# Nanobody mutations against a DUF3572 protein

The target is a DUF3572 domain-containing protein from Alphaproteobacteria.

Target sequence: MPNRRTPNTEESEIIALKALGFLAADPDRLERFLALTGMTPQAIRPLAADPMFLGGVLDHLLSDQTLLLVFAETAGLTPGGIEAARASLPGAANDF

Starting nanobody, numbered sequentially along the chain: QVQLQESGGGLVQAGSSLRLACAATGSLASLNQVGWYRQAPGKQRGMVAIILRSGRLFYADSVKGRFTISRDNAKNTVYLQMNSLKPEDTATYYCHAEEYTRSDGVYETVDYWGQGTQVTVSS

Backbone model:
């Protein structure tokens, strides 16, 4: 059986960083993300290199269809491609 | 290589139902997403309904509650059940699938499109 085709970890981190930038460009979107994850704004910069955190950024988008579709269109991606990127980052089994 | 063939379009009256089918060559289970887009004359192609690899479903707001997407992996087919059709649903409906093609630090995909099937809803 052929291996499932998904982005590798590096490609997925790049997509998640684009997603973080997309959230950060809109204060209301960023504030909602921070509120839902229980984070302070000061926690973001140290975590931007952490694949577990980056997976959480994509989880946030995947839980909100409207937000996901806007990001996907802006980034030239599909919802399926964003989900595939999430799957290659740590913590994918923790859908809450 | 995935090839997609749509069927089930037609001319119907408002309030009617139609079921579109998209038969695929190659496995649908290995794709990032499969689903349906539509394009009316003079408009851009837009998402109608998609199924992600995880089974997660997405619908355009204009079709929620009226359209249902489903997948039968044994028949390698994706369906769109369209109920309570409106004249605004008139469009060419395209089956779409996306596959990831590279793993070299640059995200890259291949899109597969069917030829389209016309749905016309008269008032």
């Amino acid at each position: 059986m052929p291996n499932r085709r998904t982005p590798n970890t590096e490609e997925s981190e790049i997509i998640a960083l684009k997603a973080l930038g997309f959230l950060a460009a809109d204060p209301d979107r960023l504030e909602r993300f921070l509120a839902l994850t229980g984070m302070t704004p000061q926690a973001i910069r140290p975590l931007a290199a952490d694949p577990m955190f980056l997976g959480g950024v994509l989880d946030h988008l995947l839980s909100d269809q409207t937000l996901l579709l806007v990001f996907a269109e802006t980034a030239g991606l599909t919802p399926g491609g964003i989900e595939a990127a999430r799957a290659s980052l740590p913590g994918a089994a923790n859908d809450f | 290589q995935v090839q997609l063939q749509e069927s089930g379009g037609g001319l119907v009256q408002a309030g009617s139902s139609l079921r579109l089918a998209c038969a695929a060559t190659g496995s649908l289970a290995s794709l990032n997403q499969v689903g349906w887009y539509r394009q009316a004359p003079g408009k851009q192609r837009g998402m109608v309904a998609i199924i992600l690899r995880s089974g997660r479903l997405f619908y355009a707001d204009s079709v929620k509650g009226r359209f249902t997407i489903s997948r039968d992996n044994a028949k390698n087919t994706v369906y769109l059940q369209m109920n309570s059709l409106k004249p605004e649903d008139t469009a060419t409906y395209y089956c779409h699938a996306e596959e990831y093609t590279r793993s070299d630090g640059v995200y890259e995909t291949v899109d597969y499109w069917g030829q389209g099937t016309q749905v016309t809803v008269s008032s």

All structures and binding effects here are computed predictions, not measurements.

## CDR3, CDR1 and the CDR2 aromatic

Step 1 puts phenylalanine in place of the binder's Tyr107, which computes as negative for binding against the starting baseline. This CDR3 tyrosine rests against target Pro7, Ile15, Leu77 and Gly81. Only a hydroxyl is removed, but the variant cannot be placed reliably, so the cause is unclear. Tyrosine stays.

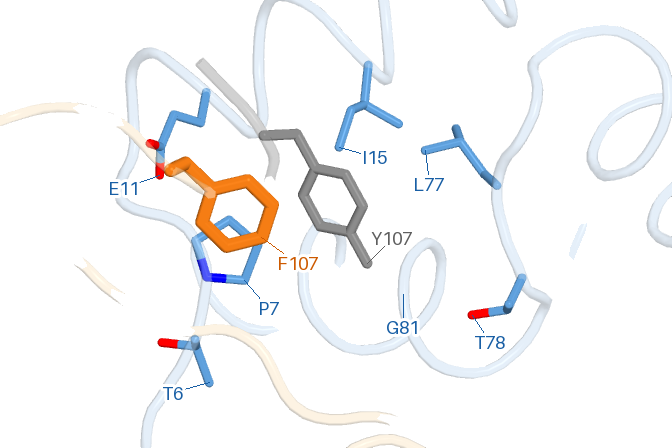
Phenylalanine (orange) in place of Tyr107 (gray), overlaid on the baseline's pose near target Pro7, Ile15 and Leu77 (blue). Only one of the repeated predictions is pictured each time, with dashes for its possible hydrogen bonds; the text goes by what most predictions agree on, which may be fewer bonds.

Step 2 applies tyrosine in place of Asn32 to the baseline and is predicted to disfavor binding. The CDR1 asparagine lies against target Gly80, where a large ring may not fit, although there is no dependable pose to confirm this. The mutation is dropped.

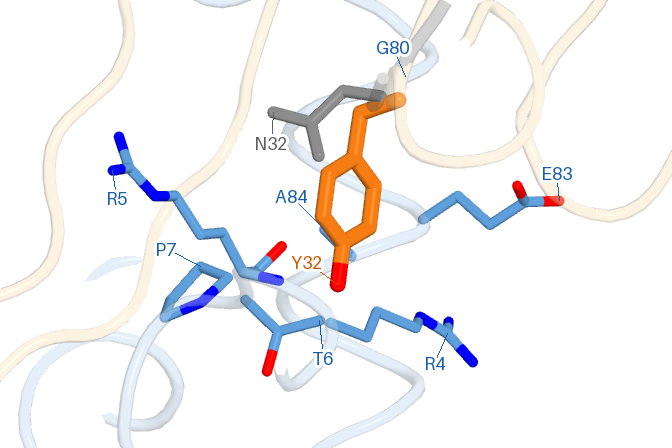
Tyrosine in place of Asn32, overlaid on the baseline's pose near target Gly80, Glu83 and Ala84.

Step 3 combines tyrosine in place of Phe58, leucine in place of Val106 and phenylalanine in place of Tyr107, and we'd expect stronger binding than the baseline's. In CDR2, Tyr58 still meets target Gln65 and Leu68 and adds a hydrogen bond to the target's Leu62 backbone, presumably through its hydroxyl. In CDR3, the backbone hydrogen bond to target Glu11 passes from position 106 to Phe107, which lies against target Pro7, Glu11, Ile15 and Leu77. Phe107 alone is unfavorable in step 1, so context seems to matter. All three mutations carry forward, with none individually credited.

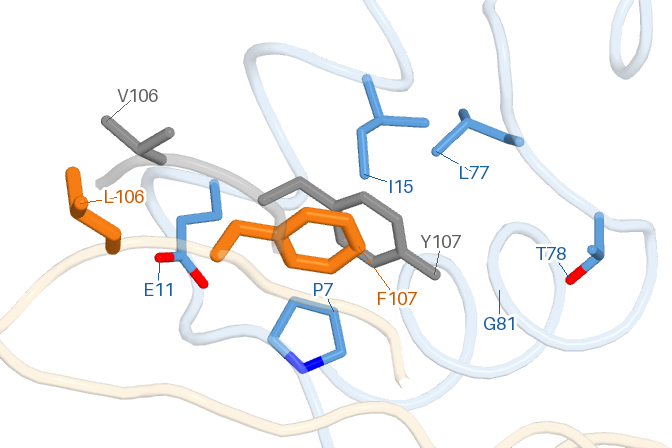
Phenylalanine in place of Tyr107 and leucine in place of Val106, with target Pro7, Glu11, Ile15 and Leu77.

## Around target Thr78 to Glu83

Step 4 tries lysine in place of Gln33, arginine in place of Glu98 and asparagine in place of Phe107, and the modelled effect on binding is strongly detrimental. In the baseline, Gln33 hydrogen-bonds to the target's Gly80 backbone and Glu98 to target Thr78. Long cationic side chains may disrupt these bonds, while asparagine gives up the ring's nonpolar surface. No reliable pose emerges, and the baseline stands.

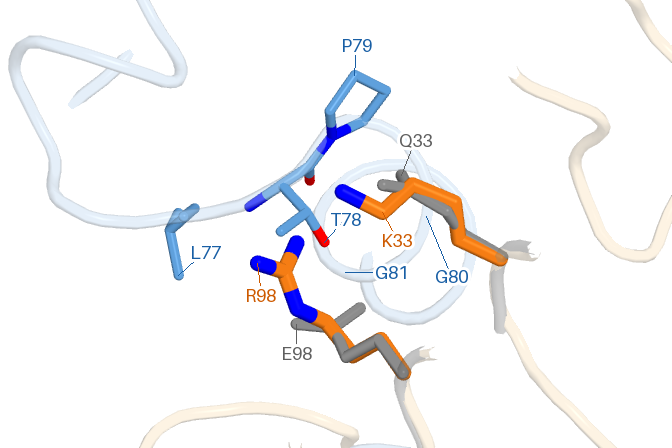
Arginine in place of Glu98 and lysine in place of Gln33, overlaid on the baseline's pose near target Thr78 and Gly80.

Step 5 uses serine in place of Ile50, isoleucine in place of Leu52 and phenylalanine in place of Tyr100; predicted affinity is severely compromised. Both original CDR2 residues cover target Pro79, while Tyr100 lies along target Arg5 to Pro7. A small polar serine and altered branching could spoil the hydrophobic fit around the proline, but the variant's placement is too uncertain to tell. None is kept.

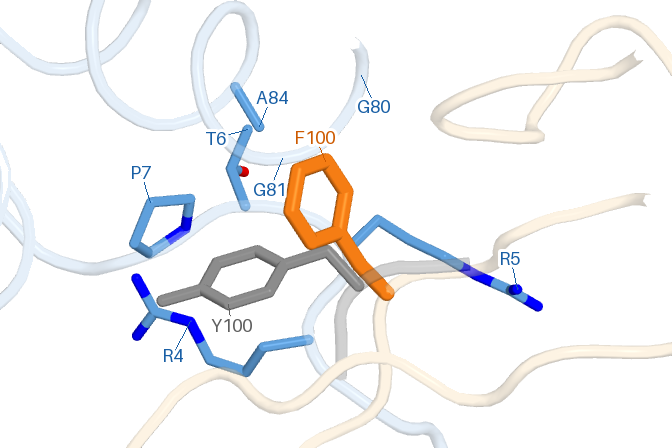
Phenylalanine in place of Tyr100, overlaid on the baseline's pose near target Arg5, Thr6 and Pro7.

In step 6, with lysine in place of Arg53 and arginine in place of Glu99, computed affinity is higher. Position 53 keeps its backbone hydrogen bond to target Glu83, and position 99 has no lasting contact before or after, so neither directly explains the gain. The pose shifts, bringing binder Phe107 onto target Ala84 and binder Asn32 off target Gly80. Both mutations join the baseline.

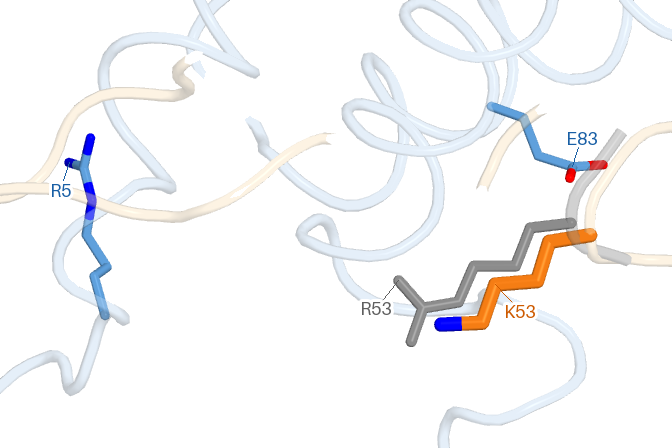
Lysine in place of Arg53, with target Arg5 and Glu83.

## Binder positions 58, 106 and 107

Step 7 puts leucine in place of Gln33, isoleucine in place of Tyr58 and leucine in place of Phe107, which computes as strongly negative for binding. The hydrogen bonds to the target backbone at Gly80 and Leu62 disappear, since aliphatic side chains cannot make them. Leu107 keeps its backbone bond to target Glu11 but loses the ring's packing there and at target Ala84 and Ala85. Any of these losses could contribute, and the set is discarded.

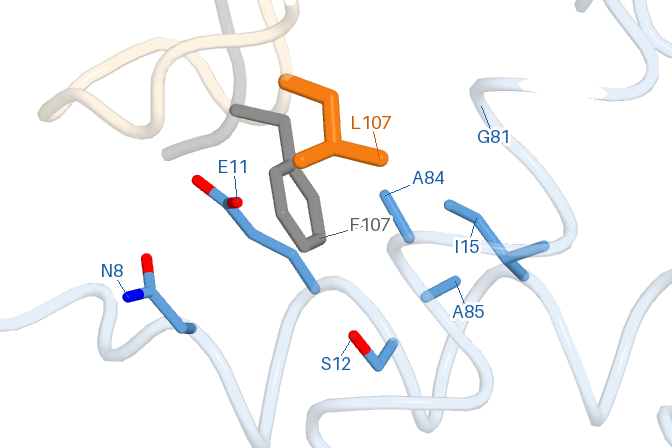
Leucine in place of Phe107, with target Glu11, Ala84 and Ala85.

Step 8 applies phenylalanine in place of both Tyr58 and Leu106 and is predicted to disfavor binding sharply. Either residue at 106 only grazes target Glu11. Phe58 extends its packing to target Leu69 and Pro79 but gives up the bond to target Leu62. This suggests that the hydroxyl outweighs extra nonpolar contact, though the two mutations are not separated. The baseline holds.

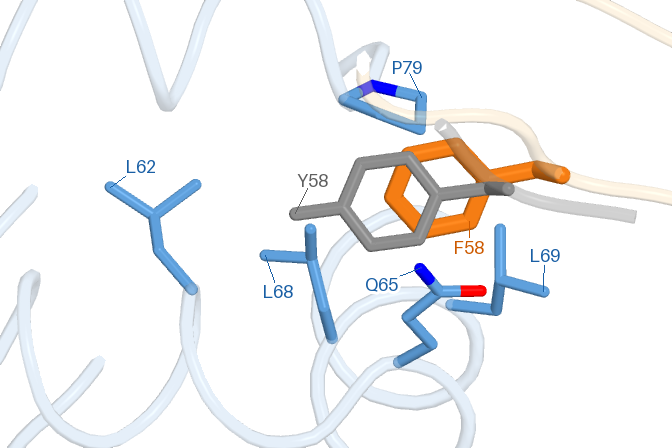
Phenylalanine in place of Tyr58, with target Leu62, Gln65, Leu68, Leu69 and Pro79.

## CDR3 beside target Glu11 and Ala84

For step 9, with glycine in place of Tyr100 and leucine in place of Gly105, we'd expect binding on par with the baseline's. Glycine abandons the ring's contacts with target Gly80, Gly81 and Ala84, and Leu105 only brushes target Glu11. The pose shifts so that binder Asn32 and Leu52 reach target Gly80, perhaps compensating. Neither mutation is adopted.

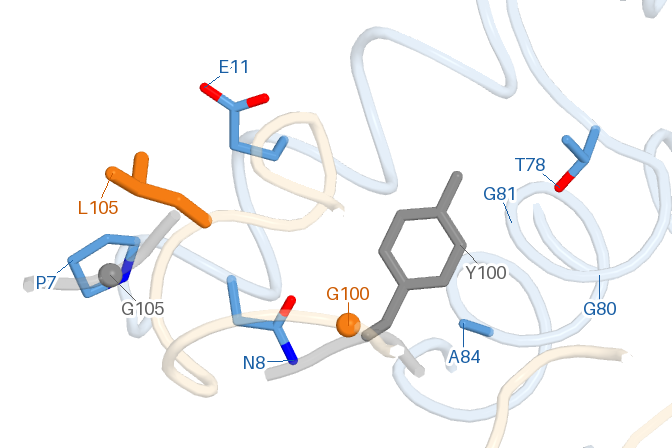
Glycine in place of Tyr100 and leucine in place of Gly105, with target Glu11, Gly80, Gly81 and Ala84.

Step 10 tries valine in place of Thr109, and the modelled effect on binding is neutral. The two side chains are similar in shape, and neither consistently reaches the target, which fits the result. Threonine stays.

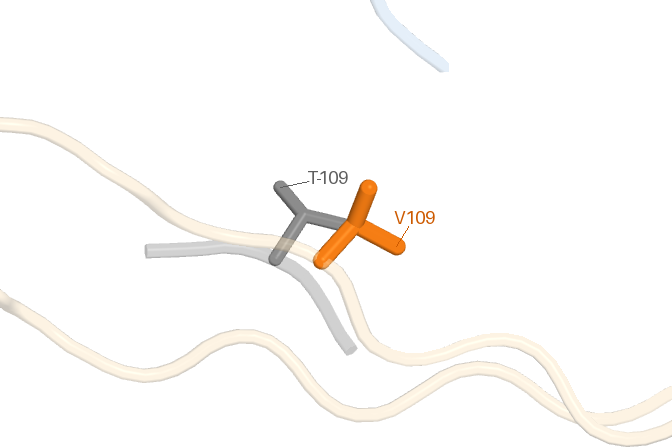
Valine in place of Thr109, with no target residue near enough to draw.

Step 11 uses isoleucine in place of Tyr100; predicted affinity is improved. Isoleucine keeps the contact with target Ala84 and releases target Gly80 and Gly81, while binder Arg102 leaves target Asn8. A compact hydrophobic group may suit the alanine's methyl better than a broad ring does, but lost contacts alone do not explain a gain. Ile100 carries forward.

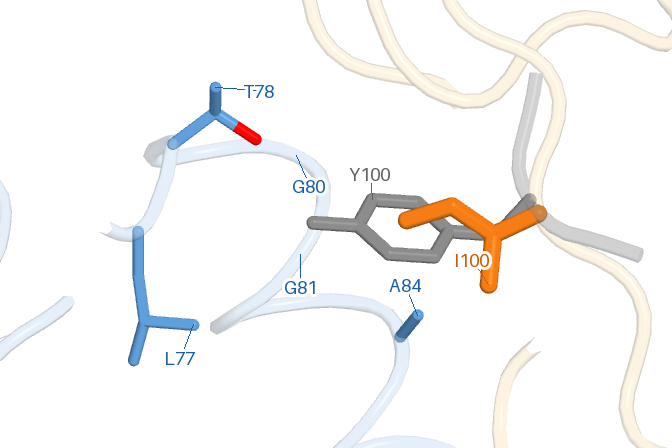
Isoleucine in place of Tyr100, with target Gly80, Gly81 and Ala84.

In step 12, with glutamate in place of Ser103 and valine in place of Thr109, computed affinity is lower. Position 103 still has no stable contact, and Val109 just skims target Arg5 and Thr6. Valine alone is neutral on the earlier baseline, which points tentatively to the glutamate, perhaps repelled by target Glu10 and Glu11. Both are dropped.

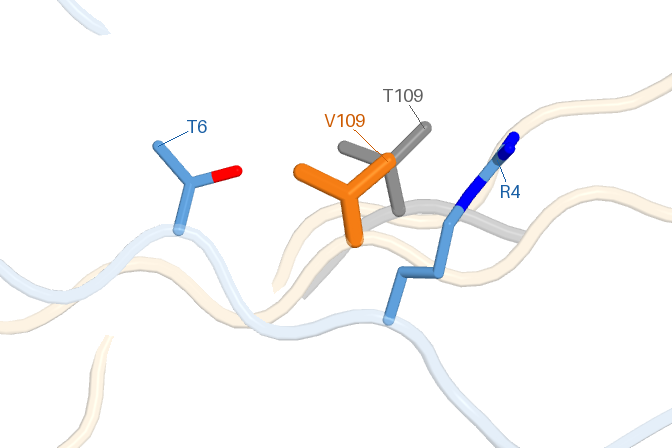
Valine in place of Thr109, with target Arg4 and Thr6.

Step 13 puts lysine in place of Phe107, which computes as negative for binding. The ring spans target Glu11, Ser12, Ile15, Ala84 and Ala85, on two helical stretches. Lysine trades that packing, and the backbone hydrogen bond to Glu11, for a salt bridge with the same glutamate. The charge pair apparently cannot replace the buried surface, and Phe107 remains.

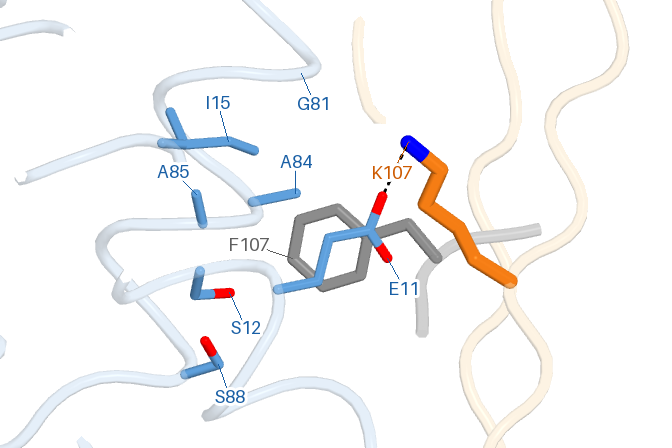
Lysine in place of Phe107, with target Glu11, Ser12, Ile15, Ala84 and Ala85.

## CDR2 and CDR3 along target Glu83 and Ala84

Step 14 applies methionine in place of both Lys53 and Arg56 and is predicted to disfavor binding greatly. Position 53 retains its backbone bond to target Glu83. Arg56 leans on target Leu62 and forms a salt bridge with Glu83, whereas Met56 hardly reaches either. Removing two positive charges near this acidic residue may be the cost. The baseline is unchanged.

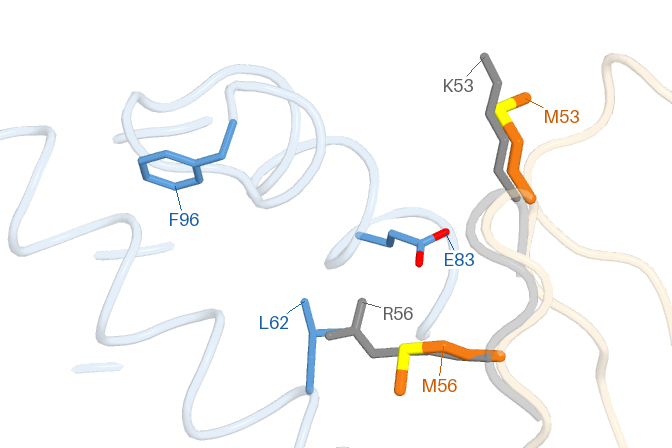
Methionine in place of both Arg56 and Lys53, with target Leu62, Glu83 and Phe96.

For step 15, with leucine in place of Arg56 and alanine in place of Val110, we'd expect binding similar to the baseline's. Position 110 has no persistent contact either way, and Leu56 only brushes target Leu62 and Glu83. The salt bridge thus seems dispensable here, with binder Lys53 still present. Neither mutation is kept.

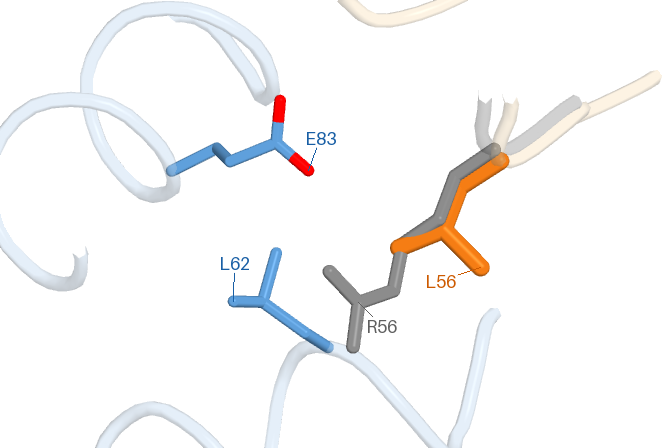
Leucine in place of Arg56, with target Leu62 and Glu83.

Step 16 tries serine in place of Arg56 and arginine in place of Gly105, and the modelled effect on binding is strongly detrimental. Serine loses the salt bridge and the contact with target Leu62. Gly105 bonds backbone to backbone with target Glu11, whereas arginine makes only glancing contacts nearby. Other variants at both positions are tolerated in steps 9 and 15, so the cause may be these particular replacements, their pairing or the lost backbone bond. Both are discarded.

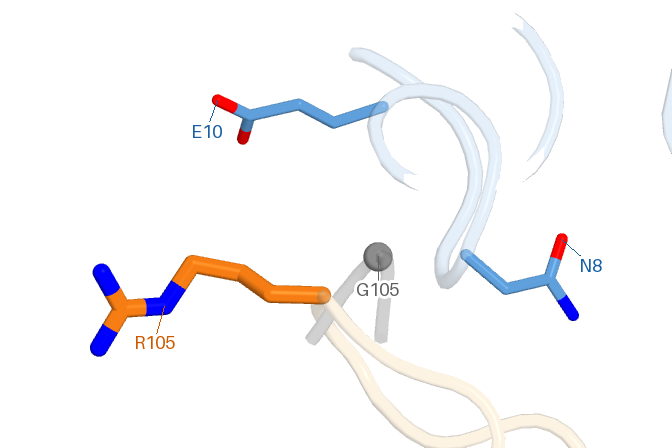
Arginine in place of Gly105, with target Asn8 and Glu10.

In step 17, with valine in place of Ile100, computed affinity is about the same. Both branched side chains rest on target Ala84, so isoleucine's extra carbon appears to add little. Ile100 stays.

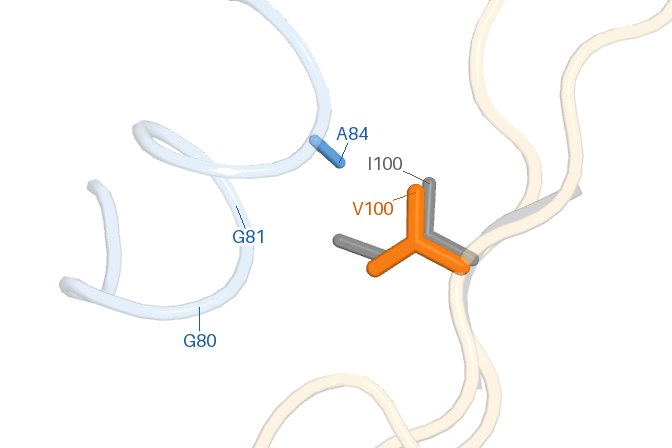
Valine in place of Ile100, with target Gly80, Gly81 and Ala84.

## The whole interface

The best design comes from step 11 and is predicted to bind far better than the start, with a confidently modelled interface. Its new residues are Lys53, Tyr58, Arg99, Ile100, Leu106 and Phe107.

Final sequence: QVQLQESGGGLVQAGSSLRLACAATGSLASLNQVGWYRQAPGKQRGMVAIILKSGRLYYADSVKGRFTISRDNAKNTVYLQMNSLKPEDTATYYCHAERITRSDGLFETVDYWGQGTQVTVSS

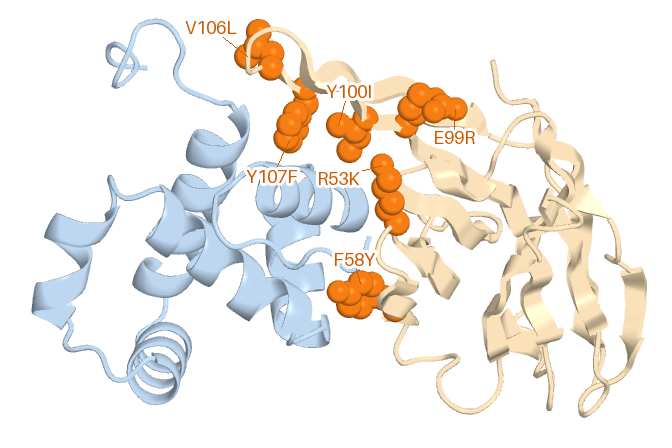
The final complex, with the target pale blue, the binder pale orange and the side chains that differ from the start as orange spheres.

The predictions favor two aromatic anchors on the binder: Phe107 across the target helices bearing Ile15 and Ala84, and Tyr58 against target Gln65 and Leu68, hydrogen-bonded to the Leu62 backbone. At binder position 100, they favor isoleucine or valine against target Ala84.

The case for Tyr58 rests on combined mutations, as does the case for the supporting residues. These are polar Gln33 and Glu98 facing target Gly80 and Thr78, hydrophobic Ile50 and Leu52 over target Pro79, Gly105 bonding to target Glu11, and some positive charge in CDR2 near target Glu83.

The predictions argue against lysine at binder position 107 or tyrosine at 32, and more tentatively against other nonaromatic residues at 107, glutamate at 103, or neutralizing 53 and 56 together.